# Side-chain edits in a minibinder against ephrin type-A receptor 8

The target was a fibronectin type-III domain from mouse ephrin type-A receptor 8, a receptor tyrosine kinase. The site lay mainly along its β-strands, and the design was a minibinder of 93 residues.

Target sequence: PPSAPVNLISSVNGTSVTLEWAPPLDPGGRSDITYNAVCRRCPWALSHCEACGSGTRFVPQQTSLAQASLLVANLLAHMNYSFWIEAVNGVSNLSPEPRSAAVVNITTNQA

Starting binder sequence: LPDGSASVPASGTVDPNGNVTVLVDADGVTYQFVNKYPVKPFTVQATIDVATDDVDLTFTADDDDSEEARRLRRAIRSILRRVARRIRARRRQ

Predicted structure:
């Protein structure tokens, strides 16, 4: 199982966020790494987070990302969000070990 | 916008649990770097020279000579250089 992605950077521009990261330091002995993103929104800091809603867009996609970057658009203005990026490989679903994720918490603004 | 400003301030903190947050605000965009290091809490002040990618860092706890603190300083400098490139690219648009 891969370790978490490293060097996660978020770039908040209005109600859009660009996420960029680097591959895990330990890819689990394989080169077939893909990434999954989890989006939570947290109106009251990080204590009461909920799913980001069906209007949220993920470019190019939310799961099975083959690239180390992701655009998240159509977020609510002035809202706290938490993004989790996990790295998986072709055998991660067979592993008993918990997956690690890189986490960033951001607040959107209004352009 | 101050598009002629080559000097962009950055600030950051490391809390008692080693959670690192560094923020840069430029041209309406907020860049945030996050990671976790097992180091003493401190704050970071930095100035980014967007034209050259040079980063000047100042830490309030400069007496921390641990290997983790040295790695953190290098990581922050490296990330801020990447942010500088992003700022420069956006200004050319």
């Amino acid at each position: 199982p891969p370790s978490a992605p490293v060097n996660l950077i978020s770039s908040v521009n209005g109600t859009s966020v660009t996420l960029e990261w680097a591959p895990p330091l330990d890819p689990g002995g394989r080169s077939d790494i893909t990434y999954n993103a989890v989006c939570r929104r947290c109106p009251w800091a990080l204590s009461h987070c909920e799913a980001c809603g069906s209007g949220t867009r993920f470019v190019p996609q939310q799961t099975s990302l083959a690239q180390a970057s992701l655009l998240v658009a159509n977020l609510l203005a002035h809202m706290n969000y938490s993004f989790w990026i996990e790295a998986v490989n072709g055998v991660s679903n067979l592993s008993p070990e918990p997956r690690s994720a890189a986490v960033v918490n951001i607040t959107t603004n209004q352009a | 916008l101050p598009d002629g400003s080559a000097s962009v301030p950055a600030s950051g903190t490391v809390d008692p649990n080693g959670n690192v947050t560094v923020l840069v605000d430029a041209d309406g965009v907020t860049y945030q770097f996050v990671n976790k290091y097992p180091v003493k809490p401190f704050t970071v002040q930095a100035t980014i020279d967007v034209a050259t990618d040079d980063v000047d860092l100042t830490f309030t706890a400069d007496d921390d000579d641990s290997e983790e603190a040295r790695r953190l300083r290098r990581a922050i400098r490296s990330i801020l250089r990447r942010v500088a490139r992003r700022i420069r690219a956006r200004r050319r648009q």

All structures and binding outcomes described here were computed, not measured.

In the starting complex, the binder's third strand paired with a target strand through backbone hydrogen bonds to target Leu8, Ser10 and Val12, and also rested against target Val104. The binder's helix reached target Asn7, Ile9 and Glu20. Each variant carried a single edit to the binder and was compared with the parent sequence, meaning the best design up to that point.

## Gln32 to Phe

With Gln32 changed to Phe, the binder was predicted to underperform the parent sequence. Gln32, in the third strand, had paired through its backbone with target Ser10, lain against target Val104 and hydrogen-bonded to the backbone of target Asn105. The variant could not be placed reliably on the target. A phenyl ring cannot replace an amide's hydrogen bonding, which may explain the decline.

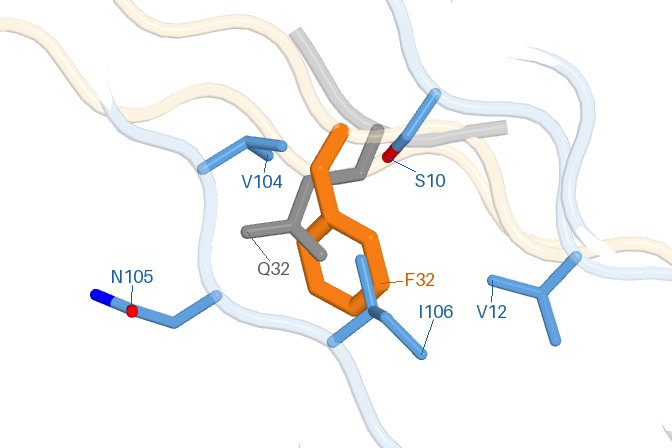
Binder Gln32 (old side chain, gray) to Phe (new side chain, orange), with target Ser10, Val12, Val104, Asn105 and Ile106 in blue. Each close-up shows one of several predicted models, with close polar atoms joined by dashes; the text follows the consensus of the predictions, so the two can differ.

## Val34 to Tyr

Val34 to Tyr yielded a binder expected to grip the target less firmly than the parent sequence. Further along the same strand, the valine had shared backbone hydrogen bonding with target Leu8 and contacted target Val104. No dependable complex emerged with tyrosine, suggesting that its long ring fitted poorly where a compact side chain had sat.

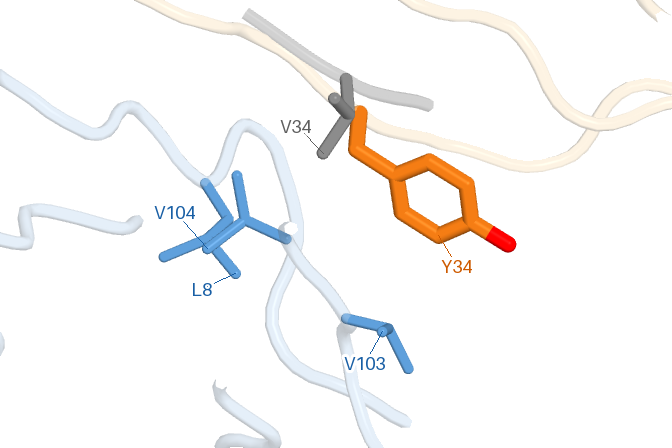
Binder Val34 to Tyr, with target Leu8, Val103 and Val104.

## Phe42 to Met

In predicted binding, the Phe42 to Met variant was greatly improved, and it became the parent sequence. Neither residue at this fourth-strand position made persistent contact with the target, so the contacts did not explain the gain. Flexible methionine may have suited the binder's internal packing better than a rigid ring.

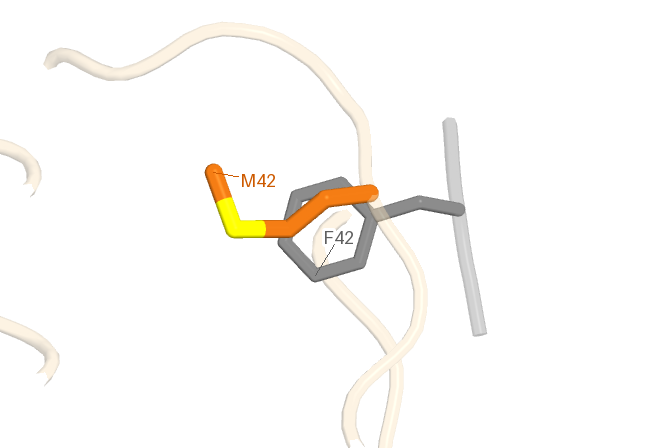
Binder Phe42 to Met, with no target residue near enough to be drawn.

## Asn35 to Thr

When Asn35 was changed to Thr, modelled recognition of the target deteriorated, and the edit was not kept in this parent sequence. Both residues hydrogen-bonded from the third strand to Asn7, in a target loop. Threonine preserved the polar contact, leaving no evident cause for the decline.

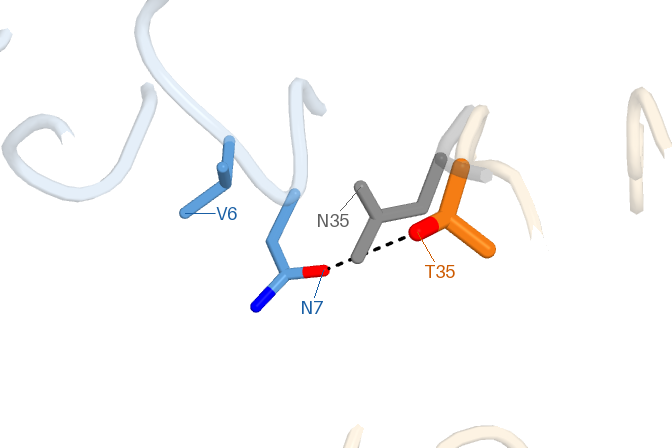
Binder Asn35 to Thr, beside target Val6 and Asn7.

## Gly28 to Lys

Introducing Gly28 to Lys gave much looser predicted binding. This loop glycine had grazed target Val12, Asn13 and Asn109, whereas lysine brushed only Val12 and Asn13. Binder Gln32 gained backbone hydrogen bonding to target Ser10, but binder Phe33 lost its contact with target Asn7, and binder Arg82 its salt bridge to target Glu20. These distant changes suggested that replacing glycine had altered the loop and shifted how the binder sat.

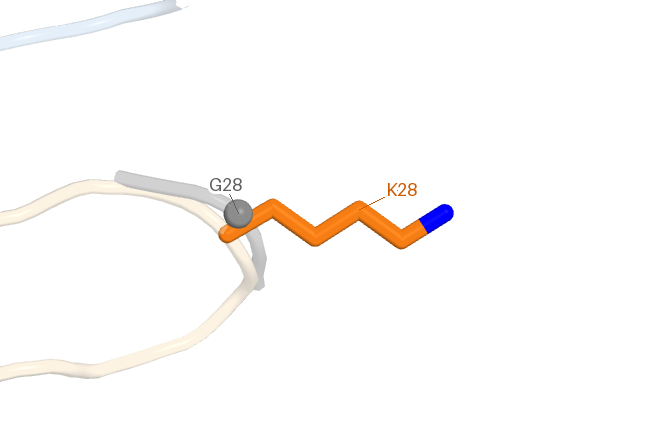
Binder Gly28 to Lys, with no target residue close enough to appear.

## Gln32 to Glu

Gln32 to Glu was expected to leave the binder holding the target far less tightly. The glutamine's contacts with target Ser10, Val104 and Asn105 gave way to an uncertain arrangement. Glutamate has nearly the same shape, but it is charged and its side chain cannot donate a hydrogen bond. Together with the phenylalanine result, this pointed to a need for a neutral donor facing the target backbone.

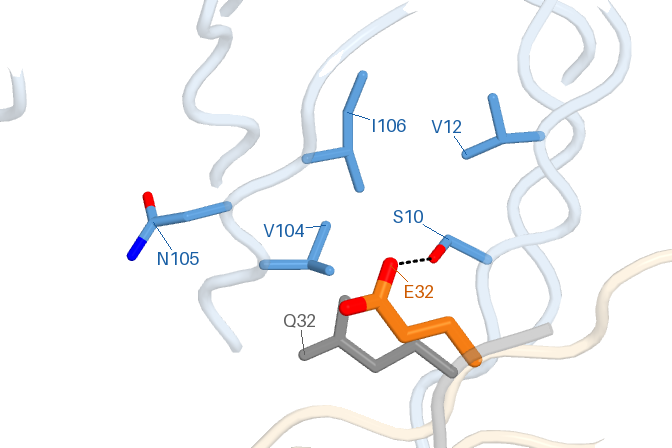
Binder Gln32 to Glu, with target Ser10, Val12, Val104, Asn105 and Ile106.

## Asn35 to Tyr

On assessment, Asn35 to Tyr fell far short of the parent sequence in predicted binding. Asparagine had hydrogen-bonded to target Asn7, while the variant had no trustworthy placement. Tyrosine can also form hydrogen bonds, but its hydroxyl sits beyond a bulky ring, plausibly too far out for this partner.

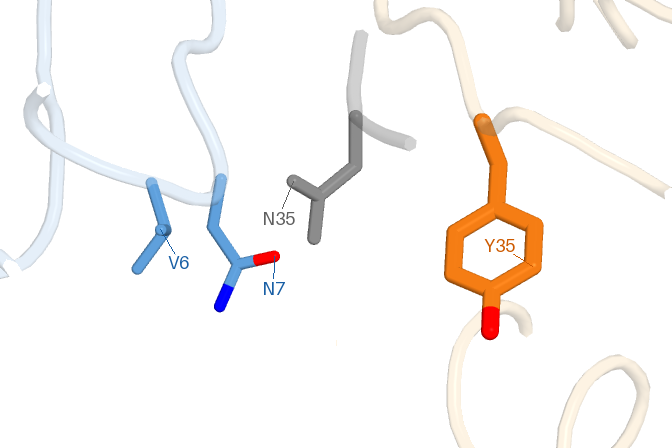
Binder Asn35 to Tyr, beside target Val6 and Asn7.

## Val34 to Phe

Val34 to Phe produced a binder with a much weaker modelled grip. In the parent sequence, valine nestled against target Leu8 and Val104 while pairing with the Leu8 backbone. The variant's binding mode was unresolved. Since both phenylalanine and tyrosine fared poorly, aromatic bulk was a likelier cause than the tyrosine hydroxyl.

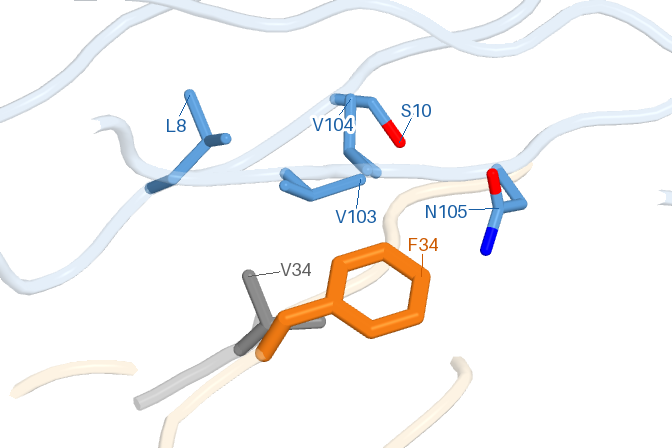
Binder Val34 to Phe, with target Leu8, Ser10, Val103, Val104 and Asn105.

## Gly28 to Ile

Computed binding of the Gly28 to Ile variant was severely impaired. Glycine had made only glancing contact with target Val12, Asn13 and Asn109, and isoleucine gave no credible complex. With both a charged and a hydrophobic replacement disfavored, the loop probably depended on glycine's small size or its unusual backbone freedom.

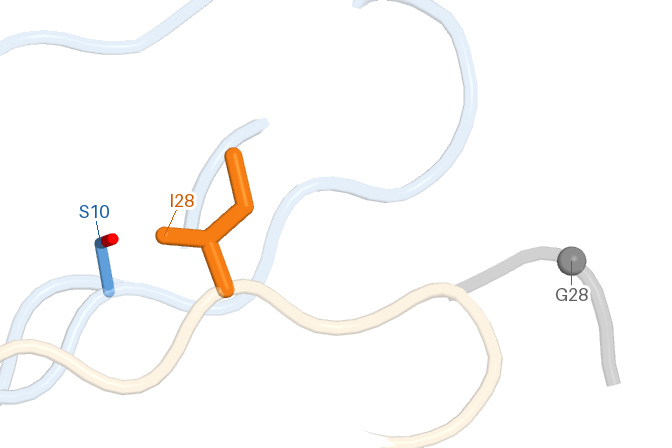
Binder Gly28 to Ile, with the variant laid onto the earlier design's pose and target Ser10 drawn.

## Arg86 to Ile

Once Arg86 was changed to Ile, predicted recognition of the target deteriorated sharply. Arginine had reached from the binder's helix to form a salt bridge with target Glu20, which isoleucine scarcely contacted. A short, uncharged side chain cannot pair with a carboxylate, so the lost bridge was the likely cause.

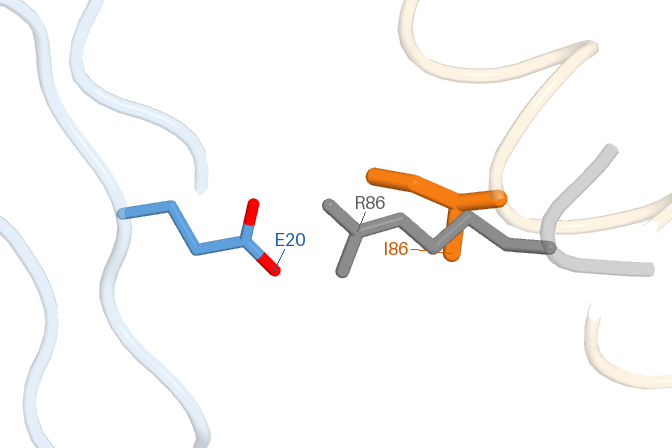
Binder Arg86 to Ile, with target Glu20.

## Phe33 to Ile

With Phe33 to Ile introduced, the prediction was for far looser binding. The ring had extended from the third strand to lie against target Asn7, whereas isoleucine met target Ile9 instead. Although isoleucine is hydrophobic and suits strands, its new contact apparently did not compensate for the broad aromatic face.

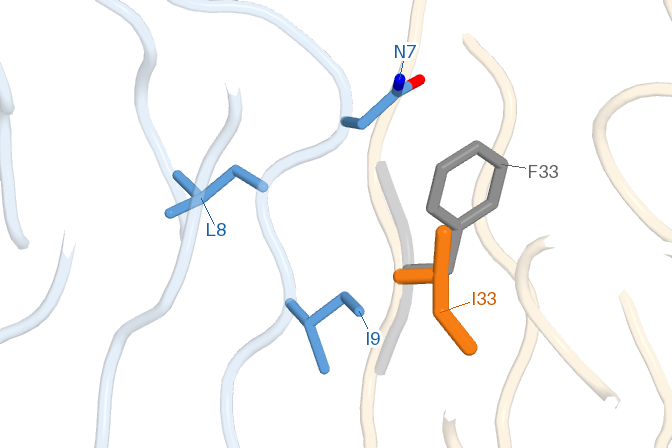
Binder Phe33 to Ile, with target Asn7, Leu8 and Ile9.

## Arg90 to Ile

By the prediction, Arg90 to Ile left the binder attached less tightly. This helix arginine had only skimmed target Asn13, and isoleucine made no lasting contact. So marginal an interaction hardly explained the result, although the lost charge or isoleucine's lower preference for helices may have contributed.

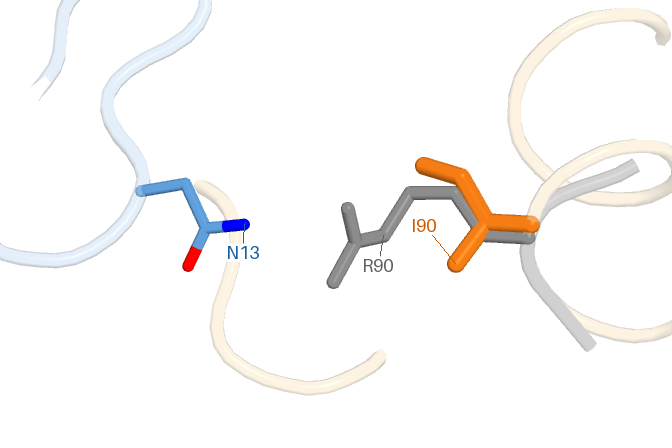
Binder Arg90 to Ile, with target Asn13.

## Gln32 to Phe alongside Met42

Assessed again, now with Met42 present, Gln32 to Phe was predicted to underperform the parent sequence by a wide margin. Glutamine had still engaged target Ser10, Val104 and Asn105, and the variant again lacked a reliable position on the target. The gain from Met42 had evidently not made the amide dispensable.

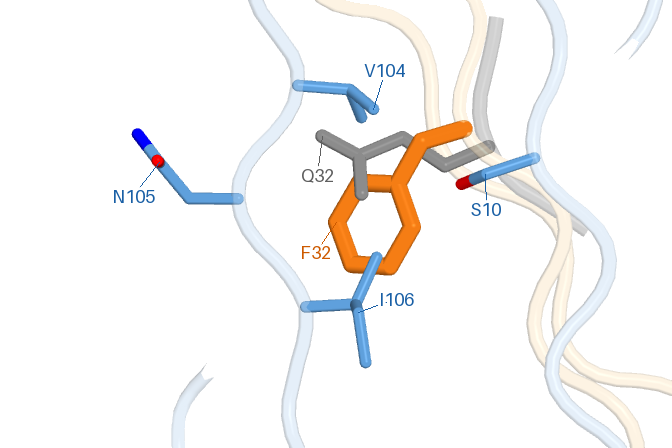
Binder Gln32 to Phe, with target Ser10, Val104, Asn105 and Ile106.

## Thr30 to Ala

Thr30 to Ala yielded a binder computed to hold the target far less firmly. Backbone pairing with target Val12 survived the edit, so the contacts offered no explanation. Threonine is β-branched and favors extended conformations more than alanine does, and it may have steadied the third strand for pairing.

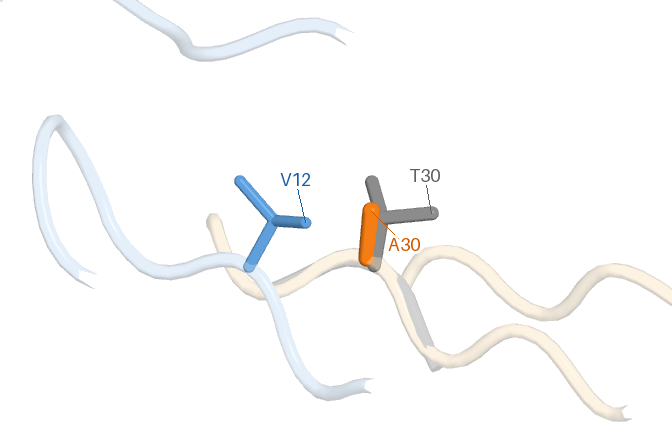
Binder Thr30 to Ala, with target Val12.

## Asn35 to Gly

In modelled binding, the Asn35 to Gly variant was essentially unchanged, and the parent sequence was retained. Glycine gave up the hydrogen bond to target Asn7, and binder Val34 lost its packing against target Leu8. However, binder Tyr37 formed a new hydrogen bond to that same Asn7, which may have offset the losses.

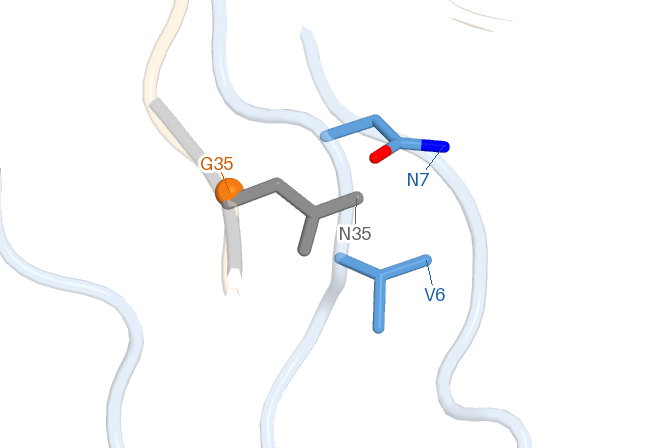
Binder Asn35 to Gly, beside target Val6 and Asn7.

## Ile79 to Phe

When Ile79 was changed to Phe, predicted recognition of the target improved, and the edit joined Met42 in the parent sequence. Both side chains reached from the helix to target Ile9, although binder Val34 ceased to pack against target Leu8 after the edit. The larger ring may have covered the hydrophobic Ile9 side chain more fully.

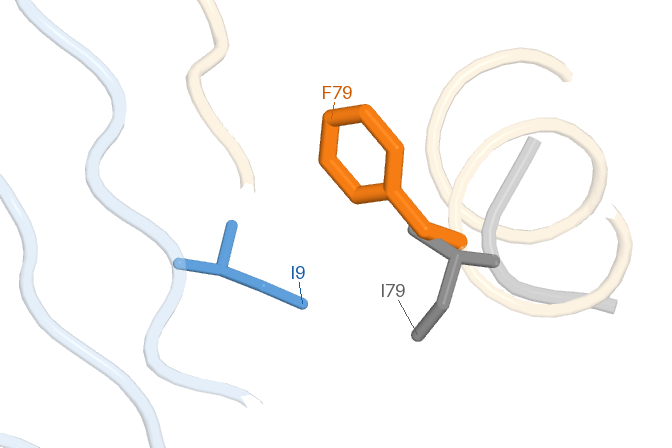
Binder Ile79 to Phe, with target Ile9.

## Asn35 to Thr alongside Phe79

Introducing Asn35 to Thr into this parent sequence gave tighter predicted binding, and the edit was carried forward. Threonine kept the hydrogen bond to target Asn7 and now also packed against that residue. The same edit had been unfavorable while the binder carried Ile79, so Phe79 may have adjusted the interface enough for threonine to make the added contact.

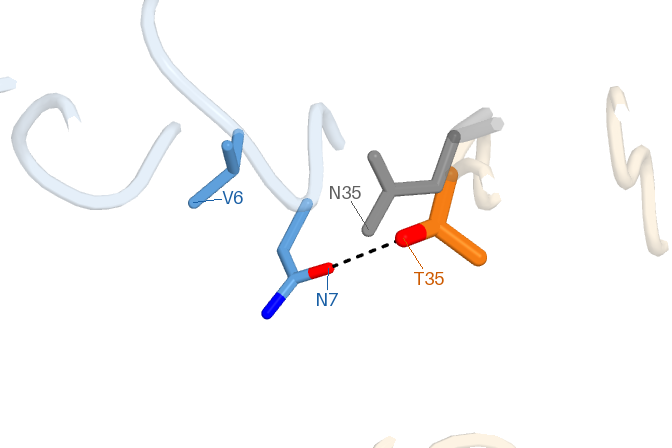
Binder Asn35 to Thr, with target Val6 and Asn7.

## Phe33 to Trp

Phe33 to Trp was expected to leave the binder less tightly bound, and it was not adopted. Tryptophan retained the packing against target Asn7, added a hydrogen bond to it and reached target Ile9, but binder Thr35 lost its own packing against Asn7. The larger indole may have crowded its neighbors, at a cost that outweighed its new contacts.

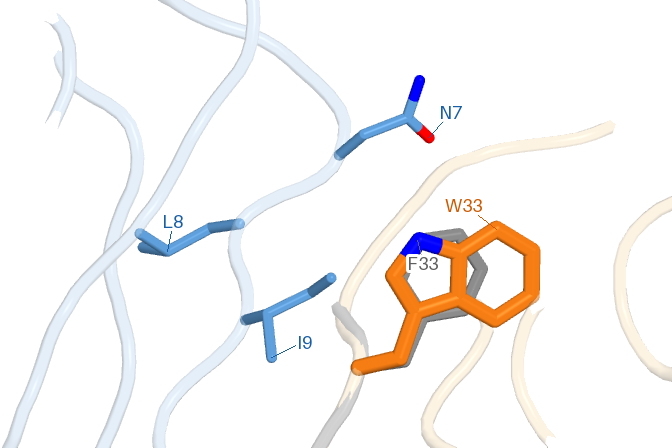
Binder Phe33 to Trp, with target Asn7, Leu8 and Ile9.

## Phe42 to Met, Ile79 to Phe and Asn35 to Thr together

The best design of the series combined Met42, Phe79 and Thr35. It was predicted to bind far better than the starting design, and its interface was modelled with confidence.

Final binder sequence: LPDGSASVPASGTVDPNGNVTVLVDADGVTYQFVTKYPVKPMTVQATIDVATDDVDLTFTADDDDSEEARRLRRAIRSFLRRVARRIRARRRQ

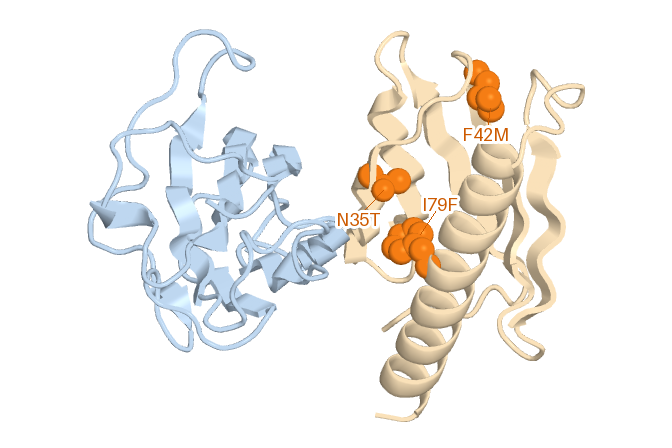
The whole final complex, with the target in pale blue, the binder in pale orange and the side chains that differ from the start as orange spheres.

Against this target, the predictions favored a binder strand whose positions 30, 32 and 34 paired with the backbone of target Val12, Ser10 and Leu8, respectively. The preferred side chains were strand-forming threonine at 30, a neutral glutamine at 32 to reach the backbone of target Asn105, and compact valine at 34 against target Val104. Binder Val29 and Tyr31 both rested on target Ser11 but were not varied. Around target Asn7, the predictions favored phenylalanine at binder position 33 and a small polar residue at 35, with threonine preferred only once Phe79 was present.

On the binder's helix, the favored arrangement placed phenylalanine at 79 against target Ile9, with arginines at 82 and 86 forming salt bridges to target Glu20. Binder residues with little or no target contact also mattered, namely Gly28, Met42 and Arg90. The predictions argued against aromatic bulk at 32, 34 or 35, a negative charge at 32, alanine at 30, isoleucine or tryptophan at 33, large side chains at 28, and isoleucine in place of Arg86 or Arg90.